Client: The target is an HNH nuclease domain-containing protein from the Terrabacteria group.

Target sequence: MGNKNIKTSKKEIVDYWFSIVDECGLSVDASEAHERCWRCGCEMSLERCHIIPDSLGGEDKASNLVLLCKRCHLENPNIADKDVMWDWLRAYGTSLYDIFWVKQGMKEYEFIYGKSVEEEFAERSITDVNHFDKIVKEQMRKTIFHFGHPYLNSATMAGVFRVSLKMWDKVN

Starting binder: MLTIVLALRIVYEMSGSPTLTARSYIRYFRDLQEEYPHLADDFQTAIDMAEEVVRSRDLEEKRRGVKRVIAYVEEVVKREMRRQ

Modelled complex:
Amino acid sequence: MGNKNIKTSKKEIVDYWFSIVDECGLSVDASEAHERCWRCGCEMSLERCHIIPDSLGGEDKASNLVLLCKRCHLENPNIADKDVMWDWLRAYGTSLYDIFWVKQGMKEYEFIYGKSVEEEFAERSITDVNHFDKIVKEQMRKTIFHFGHPYLNSATMAGVFRVSLKMWDKVN
Amino acid sequence: MLTIVLALRIVYEMSGSPTLTARSYIRYFRDLQEEYPHLADDFQTAIDMAEEVVRSRDLEEKRRGVKRVIAYVEEVVKREMRRQ
Repeated sequence: MGNKNIKTSKKEIVDYWFSIVDECGLSVDASEAHERCWRCGCEMSLERCHIIPDSLGGEDKASNLVLLCKRCHLENPNIADKDVMWDWLRAYGTSLYDIFWVKQGMKEYEFIYGKSVEEEFAERSITDVNHFDKIVKEQMRKTIFHFGHPYLNSATMAGVFRVSLKMWDKVN
Repeated sequence: MLTIVLALRIVYEMSGSPTLTARSYIRYFRDLQEEYPHLADDFQTAIDMAEEVVRSRDLEEKRRGVKRVIAYVEEVVKREMRRQ
């Protein structure tokens, strides 16, 4: 009843898979696979997860294990098939934090407010982003925390820029 | 031009992976080469630096490499802003 103790180490699992897989299109590569979830790419505490479930005859060996965070582990495929787990991992092999969404947010800002973020900087005599990016980072952290997985869409990014400019104006 | 640096920093700060960050940067710099043809060689250098990040096998070197790409692009942007 209780397979509570997987004996295959995380290092063995990483070494096994990243000696044979094509890293192109995955959420992690060999340099990151020991500390980031193989599905979502987030730096989190990792669990050793069966490809073929223990209850369906899956073995405690590196070829039947991957590393996932707790949330992705709860969502993973649970089926007696050796391929479906890797199909699932590869389908998520694109970062949720792509510059495309930041660009779309800047375009959305300009649509909503009639000025570009660059124009807003010029009006405030902002000549480097060191102070402003810290404000943006804080607003994004608040947004991500409330939604779990980070969802960067254009409207949210535009809102982050707007609130960050308001916060800038309060202290400058 | 300043929003280019902001975008790089946002993705770096919020991304989970230096490799995926570098791949996103490469796509962006190719777009910037088209938008700013007079800076195409400068962005090609940034692309080459980001490709080195993708090829590196050491996580800490990848992280340092991403920071170097950001710093390089920031210098390109500062130079362009001074030129008017």

Consultant: Every structure and binding outcome here is a prediction, with no measurement behind it.

Client: What does changing the binder's alanine 71 to leucine do?

Consultant: Predicted binding stays about level. Neither side chain makes steady target contact from this spot in helix 4, so the extra bulk seems to have nothing to grip. The starting binder remains the working design.

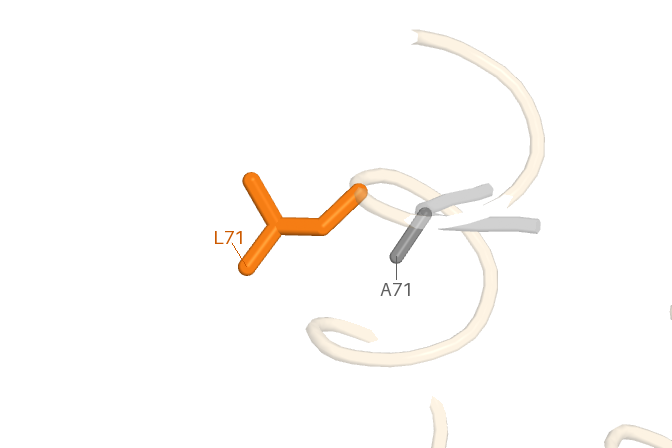
Alanine 71 to leucine, with no target residue near enough to draw; close-ups show old side chains in gray, new ones in orange and target residues in blue. These views use one predicted model apiece and draw its polar contacts as dashes; the text goes by what most predictions agree on, which may be fewer bonds.

Client: And leucine 20 to arginine, in helix 2?

Consultant: That is predicted to improve binding. Leucine rests against the target's Ser27, whereas arginine hydrogen-bonds to that residue's backbone and forms a salt bridge with Glu32. A positive charge probably suits this acidic patch, despite the target's Arg36 nearby. This mutant becomes the working design.

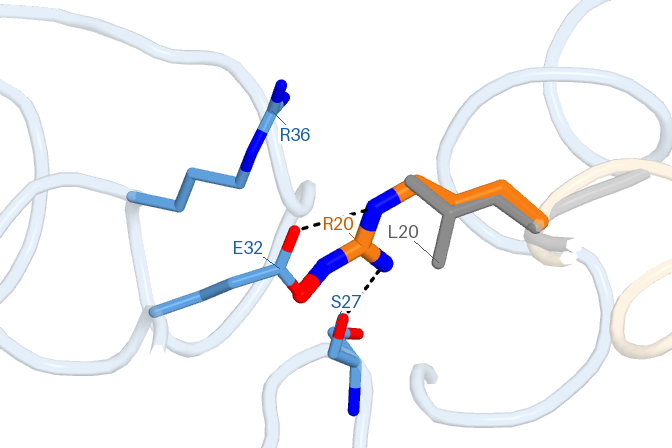
Leucine 20 to arginine by target Ser27, Glu32 and Arg36, with the old binder overlaid on the new pose.

Client: What about glutamate 13 to phenylalanine with serine 17 to asparagine?

Consultant: The mutant is more likely to bind, by the model. In helix 1, Phe13 gives up glutamate's salt bridge to the target's Lys137 but lies against both Lys137 and Arg141, whose long side chains can cushion a ring. Loop position 17 has no steady contact before or after. The ring may explain the gain, though neither mutation is tested alone. Both join the working design.

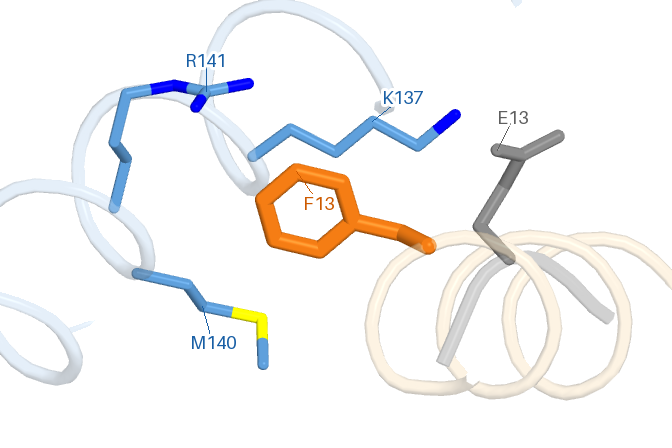
Glutamate 13 to phenylalanine, beside target Lys137, Met140 and Arg141.

Client: Methionine 1 to asparagine, plus arginine 27 to tyrosine?

Consultant: These are predicted to impair binding severely. The binder's Arg27, in helix 2, hydrogen-bonds to the backbones of target Leu26 and Ser95 and pairs with Asp29; tyrosine merely grazes Leu96. At the binder's tip, residues 1 and 2 lose their backbone hydrogen bonds to target Glu118, and the pose shifts. Either mutation could be responsible, and neither is kept.

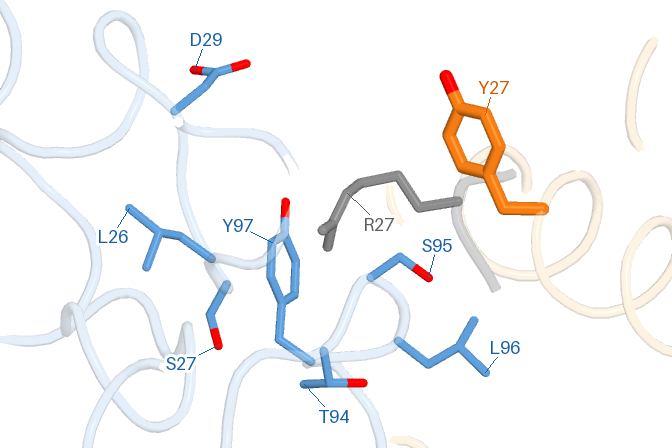
Arginine 27 to tyrosine, near target Leu26, Asp29, Ser95 and Leu96.

Client: How about leucine 6 to isoleucine and tyrosine 28 to phenylalanine?

Consultant: By the model, binding becomes less likely. Leu6 in helix 1 sits against target Phe132 and Asp133; isoleucine keeps Phe132 and trades Asp133 for Phe121 and Val129. Either ring at 28 touches target Leu96. Isoleucine's branching near the backbone may fit less well, but the pair cannot be separated. Both are dropped.

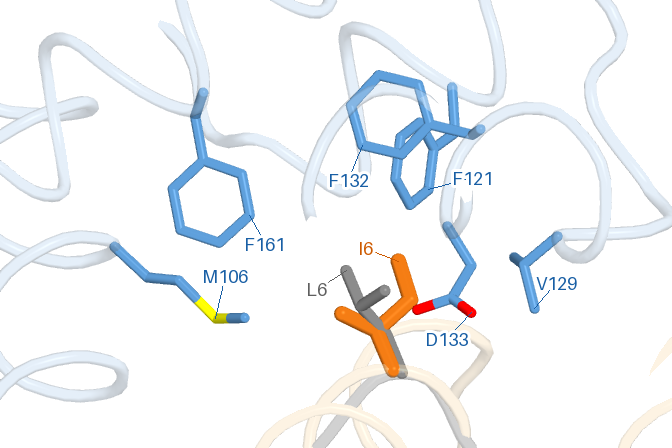
Leucine 6 to isoleucine, among target Phe121, Val129, Phe132 and Asp133.

Client: Suppose arginine 27 to tyrosine comes with methionine 1 to arginine?

Consultant: Predicted binding falls. Arg1 touches target Glu118 without methionine's backbone hydrogen bond. Tyr27 lies against target Ser95 and Tyr97 but lacks arginine's hydrogen bonds and salt bridge, suggesting that packing alone is a poor substitute. With position 1 changed too, that remains uncertain. The working design stands.

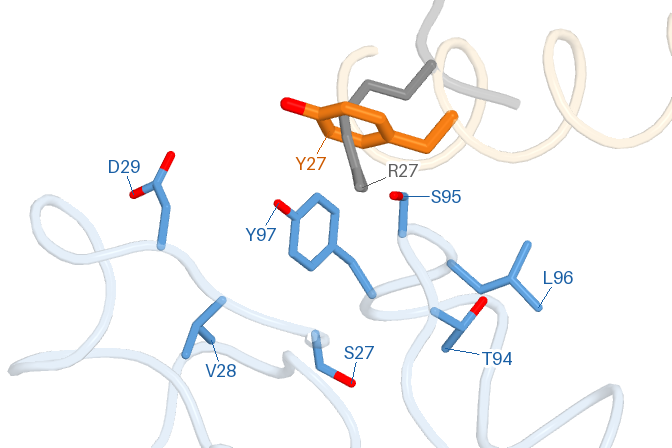
Arginine 27 to tyrosine, beside target Asp29, Ser95 and Tyr97.

Client: Leucine 6 to methionine, together with arginine 27 to serine?

Consultant: This combination is predicted to impair binding. Met6 reaches the target's Phe121, Phe132 and Phe161, while the short Ser27 replaces arginine's network with a hydrogen bond to the backbone of target Thr94. Losing arginine's reach and charge is a plausible cause, though methionine may contribute. Neither carries forward.

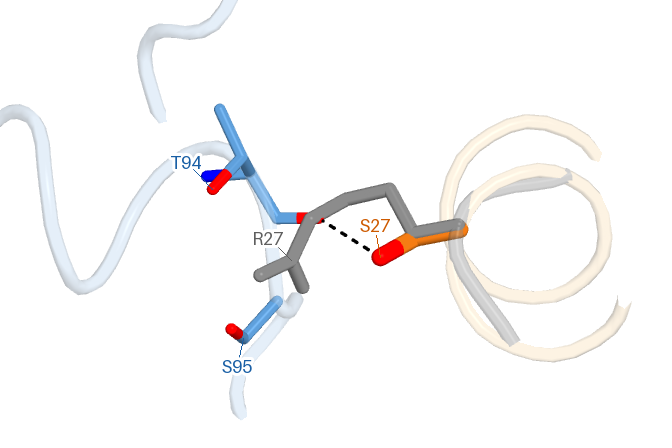
Arginine 27 to serine by target Thr94 and Ser95, with the old binder overlaid on the new pose.

Client: What happens with arginine 57 to aspartate?

Consultant: The model makes this mutant less likely to bind, so it is set aside. This loop position has no steady target contact either way. The binder's Arg20 loses its salt bridge to target Glu32, but local contacts do not explain the result.

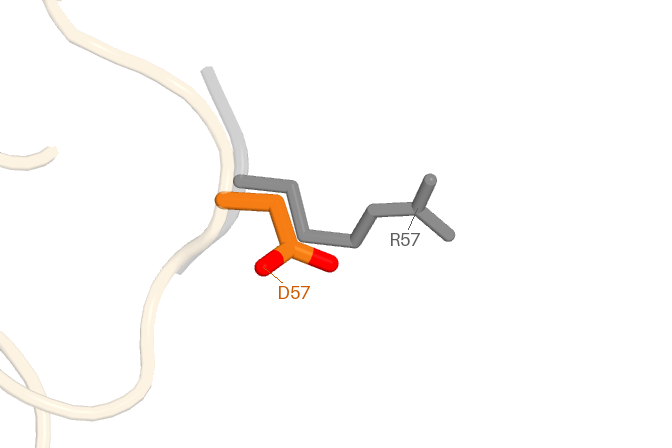
Arginine 57 to aspartate, with no target residue near enough to draw.

Client: Tyrosine 28 to histidine and lysine 78 to glutamine?

Consultant: Binding is predicted to be much the same. His28 keeps the contact with target Leu96 and hydrogen-bonds to Ser95. In helix 4, Gln78 exchanges a glancing touch on target Asp128 for a hydrogen bond to Thr127's backbone. Such exposed bonds may gain little over bonds to water. The working design is unchanged.

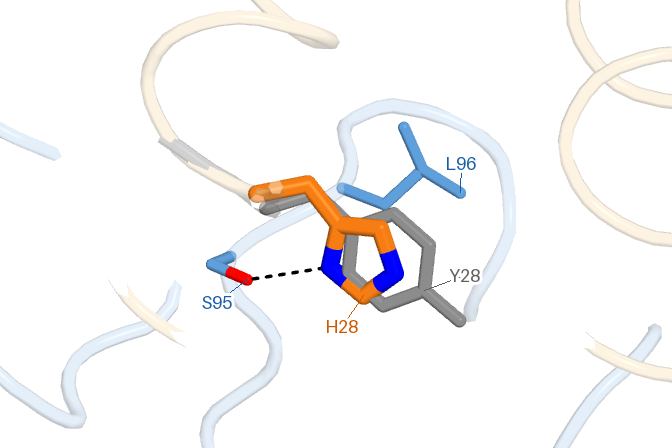
Tyrosine 28 to histidine, beside target Ser95 and Leu96.

Client: And arginine 20 to lysine with methionine 81 to glutamine?

Consultant: Predicted binding hardly moves. Arg20 now bridges to target Glu32, Glu35 and Glu43, whereas lysine only brushes Glu43. Position 81, in helix 4, skims target Thr127 either way. Perhaps a positive charge near the acidic patch matters more than any particular salt bridge. Arg20 and Met81 stay.

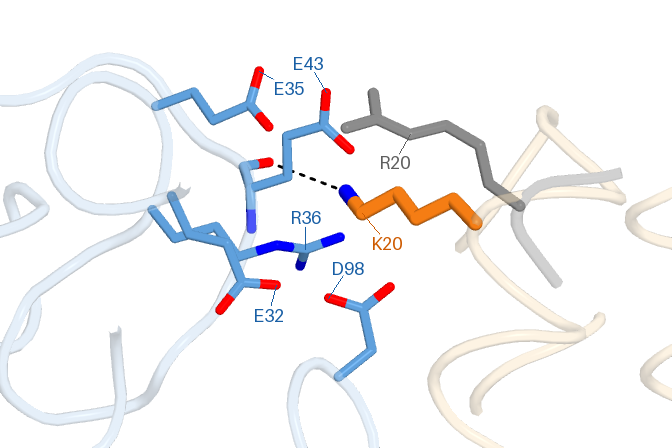
Arginine 20 to lysine, near target Glu32, Glu35, Arg36 and Glu43.

Client: What about leucine 2 to phenylalanine?

Consultant: It is predicted to impair binding. At the start of helix 1, leucine nestles among target Phe121, Ile126, Thr127, Asp128 and Val129. Phenylalanine keeps the backbone bond to Glu118 but loses Ile126 and Asp128, and the binder's Arg9 loses its salt bridge to target Asp133. The rigid ring probably fits this niche poorly, so leucine stays.

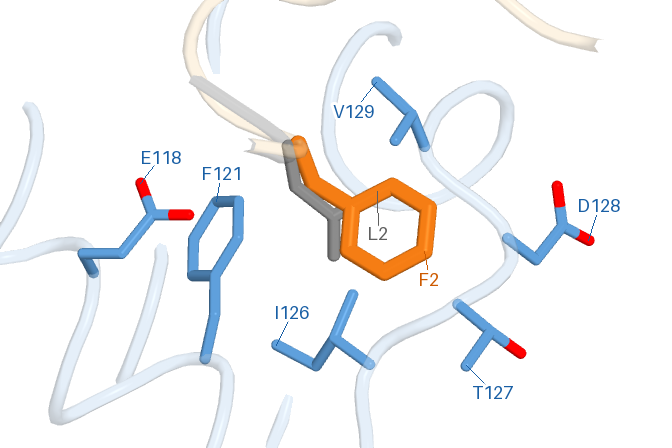
Leucine 2 to phenylalanine, with target Glu118, Phe121 and the Ile126 to Val129 stretch.

Client: Valine 11 to isoleucine, along with lysine 78 to proline?

Consultant: The mutant is far less likely to bind, by the model. In helix 1, Ile11 keeps target Ile99 but swaps Leu96 for Asp98, and Pro78 loses lysine's faint contact with target Asp128. Proline lacks the backbone hydrogen a helix needs, so it may disturb helix 4, although isoleucine's part is unresolved. Both are discarded.

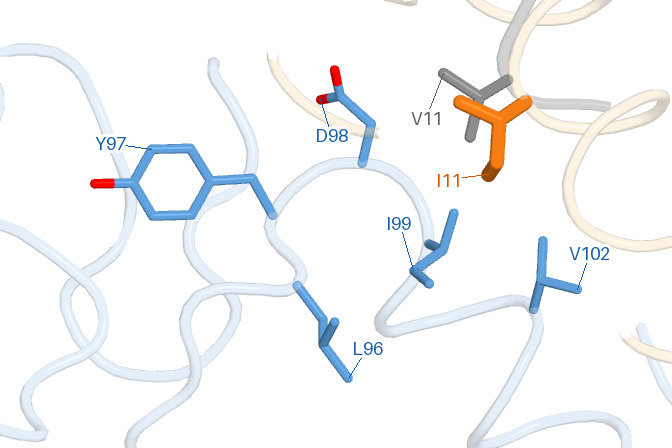
Valine 11 to isoleucine, near target Leu96, Asp98 and Ile99.

Client: Aspartate 31 to valine and serine 56 to aspartate?

Consultant: Together they are predicted to improve binding. In helix 2, Val31 trades aspartate's hydrogen bond to target Ser95 for nonpolar contact with Leu96. Loop position 56 makes no steady contact in either form. Helix 1 also adjusts, with Leu6 gaining target Phe121 and Ile10 exchanging Ile99 for Val136. Covering Leu96 plausibly helps, though valine is not tested alone. Both enter the working design.

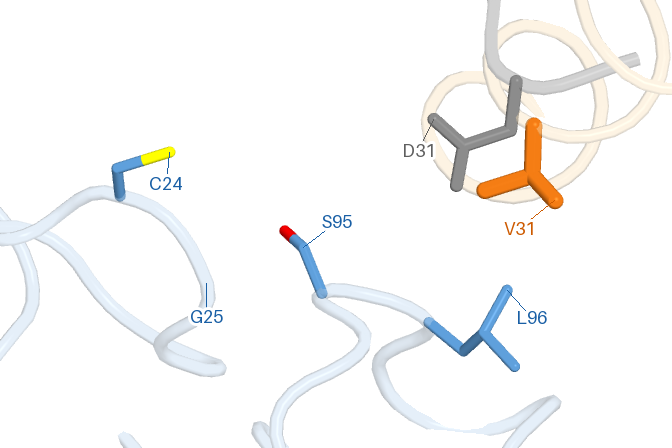
Aspartate 31 to valine, beside target Ser95 and Leu96.

Client: What does methionine 14 to isoleucine do?

Consultant: Binding becomes less likely, by the model. From helix 1, methionine reaches target Met140, His149 and Leu152; isoleucine retains only Met140. The site appears to need a long, flexible side chain, and Met14 is kept.

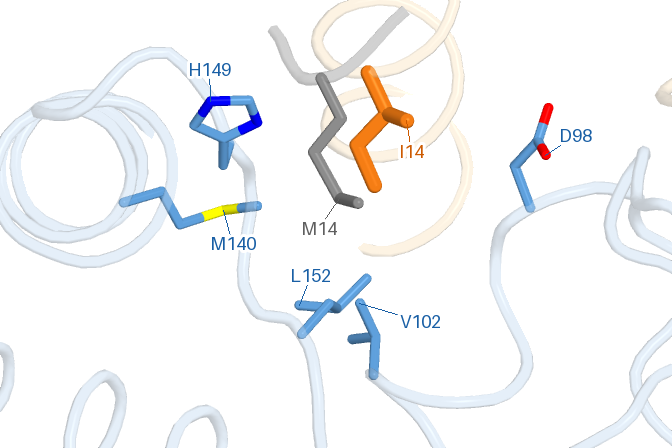
Methionine 14 to isoleucine, near target Met140, His149 and Leu152.

Client: And alanine 7 to arginine?

Consultant: The prediction is impaired binding. Alanine sits against target Val102, while arginine extends to Ile99 and Met106, and the binder's Ile10 loses target Val136, Met157 and Phe161. A large charged residue probably wedges helix 1 away from this nonpolar surface. Alanine remains.

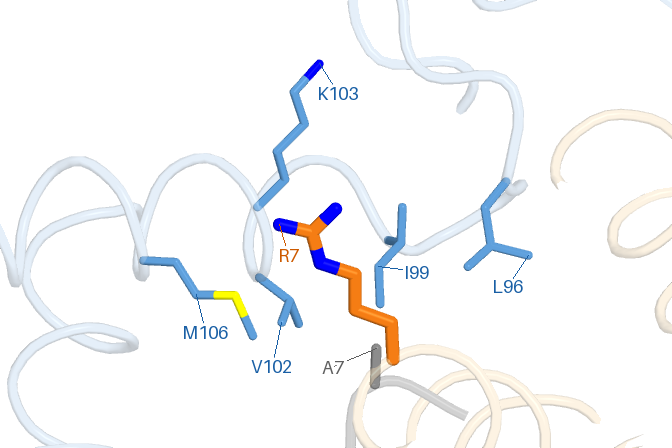
Alanine 7 to arginine, among target Ile99, Val102 and Met106.

Client: What about leucine 6 to phenylalanine?

Consultant: That is predicted to impair binding sharply. The ring gains target Met106 and Val136 but loses Phe121, while the binder's Leu2 loses Ile126, Asp128 and its backbone bond to Glu118. The added bulk seems to dislodge the helix's tip, so Leu6 stays.

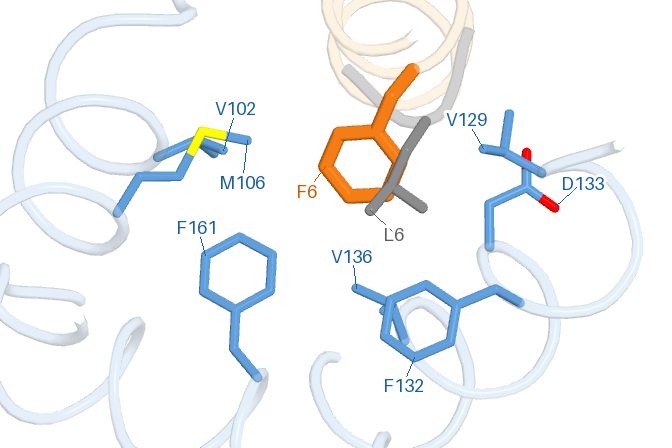
Leucine 6 to phenylalanine, among target Met106, Phe132, Val136 and Phe161.

Client: Which design comes out best overall?

Consultant: The working design, which adds Phe13, Asn17, Arg20, Val31 and Asp56 to the starting binder. By the model it is far more likely to bind than the start, and its interface is confidently predicted.

Final sequence: MLTIVLALRIVYFMSGNPTRTARSYIRYFRVLQEEYPHLADDFQTAIDMAEEVVRDRDLEEKRRGVKRVIAYVEEVVKREMRRQ

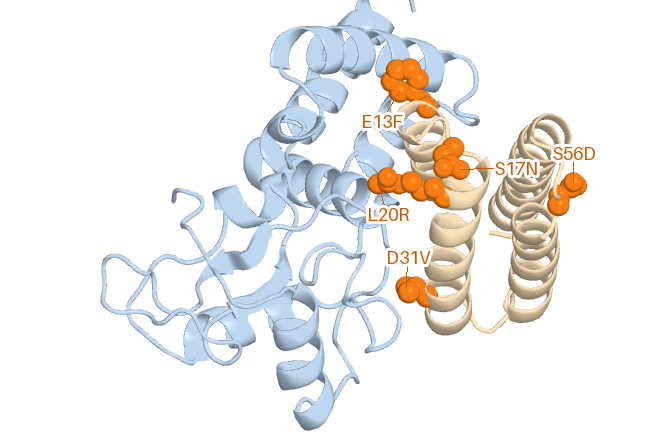
The final complex, with the target pale blue, the binder pale orange and side chains that differ from the start as orange spheres.

Client: So what does this target want from a binder?

Consultant: The predictions favor a closely fitted, largely nonpolar helix 1. That means leucines at 2 and 6 by target Phe121, small Ala7 against Val102, Ile10 against Val136 and Phe161, and long Met14 reaching His149 and Leu152. Phe13 over target Lys137 and Arg141 belongs to a favored pair. Polar anchors run from the binder's first residues to target Glu118, and from Arg9 to Asp133.

On helix 2, they favor a positive charge at 20 and, more tentatively, arginine at 27. In the final model these pair with target Asp98 and Glu32 respectively, so an acidic neighborhood seems to matter more than fixed partners. A ring at 28 and valine at 31 cover target Leu96.

They disfavor bulky replacements at 2, 6 and 7, a shorter branched residue at 14 and aspartate at 57. Replacing Met1 or Arg27, or putting proline in helix 4, also looks risky, though those mutations appear only in pairs.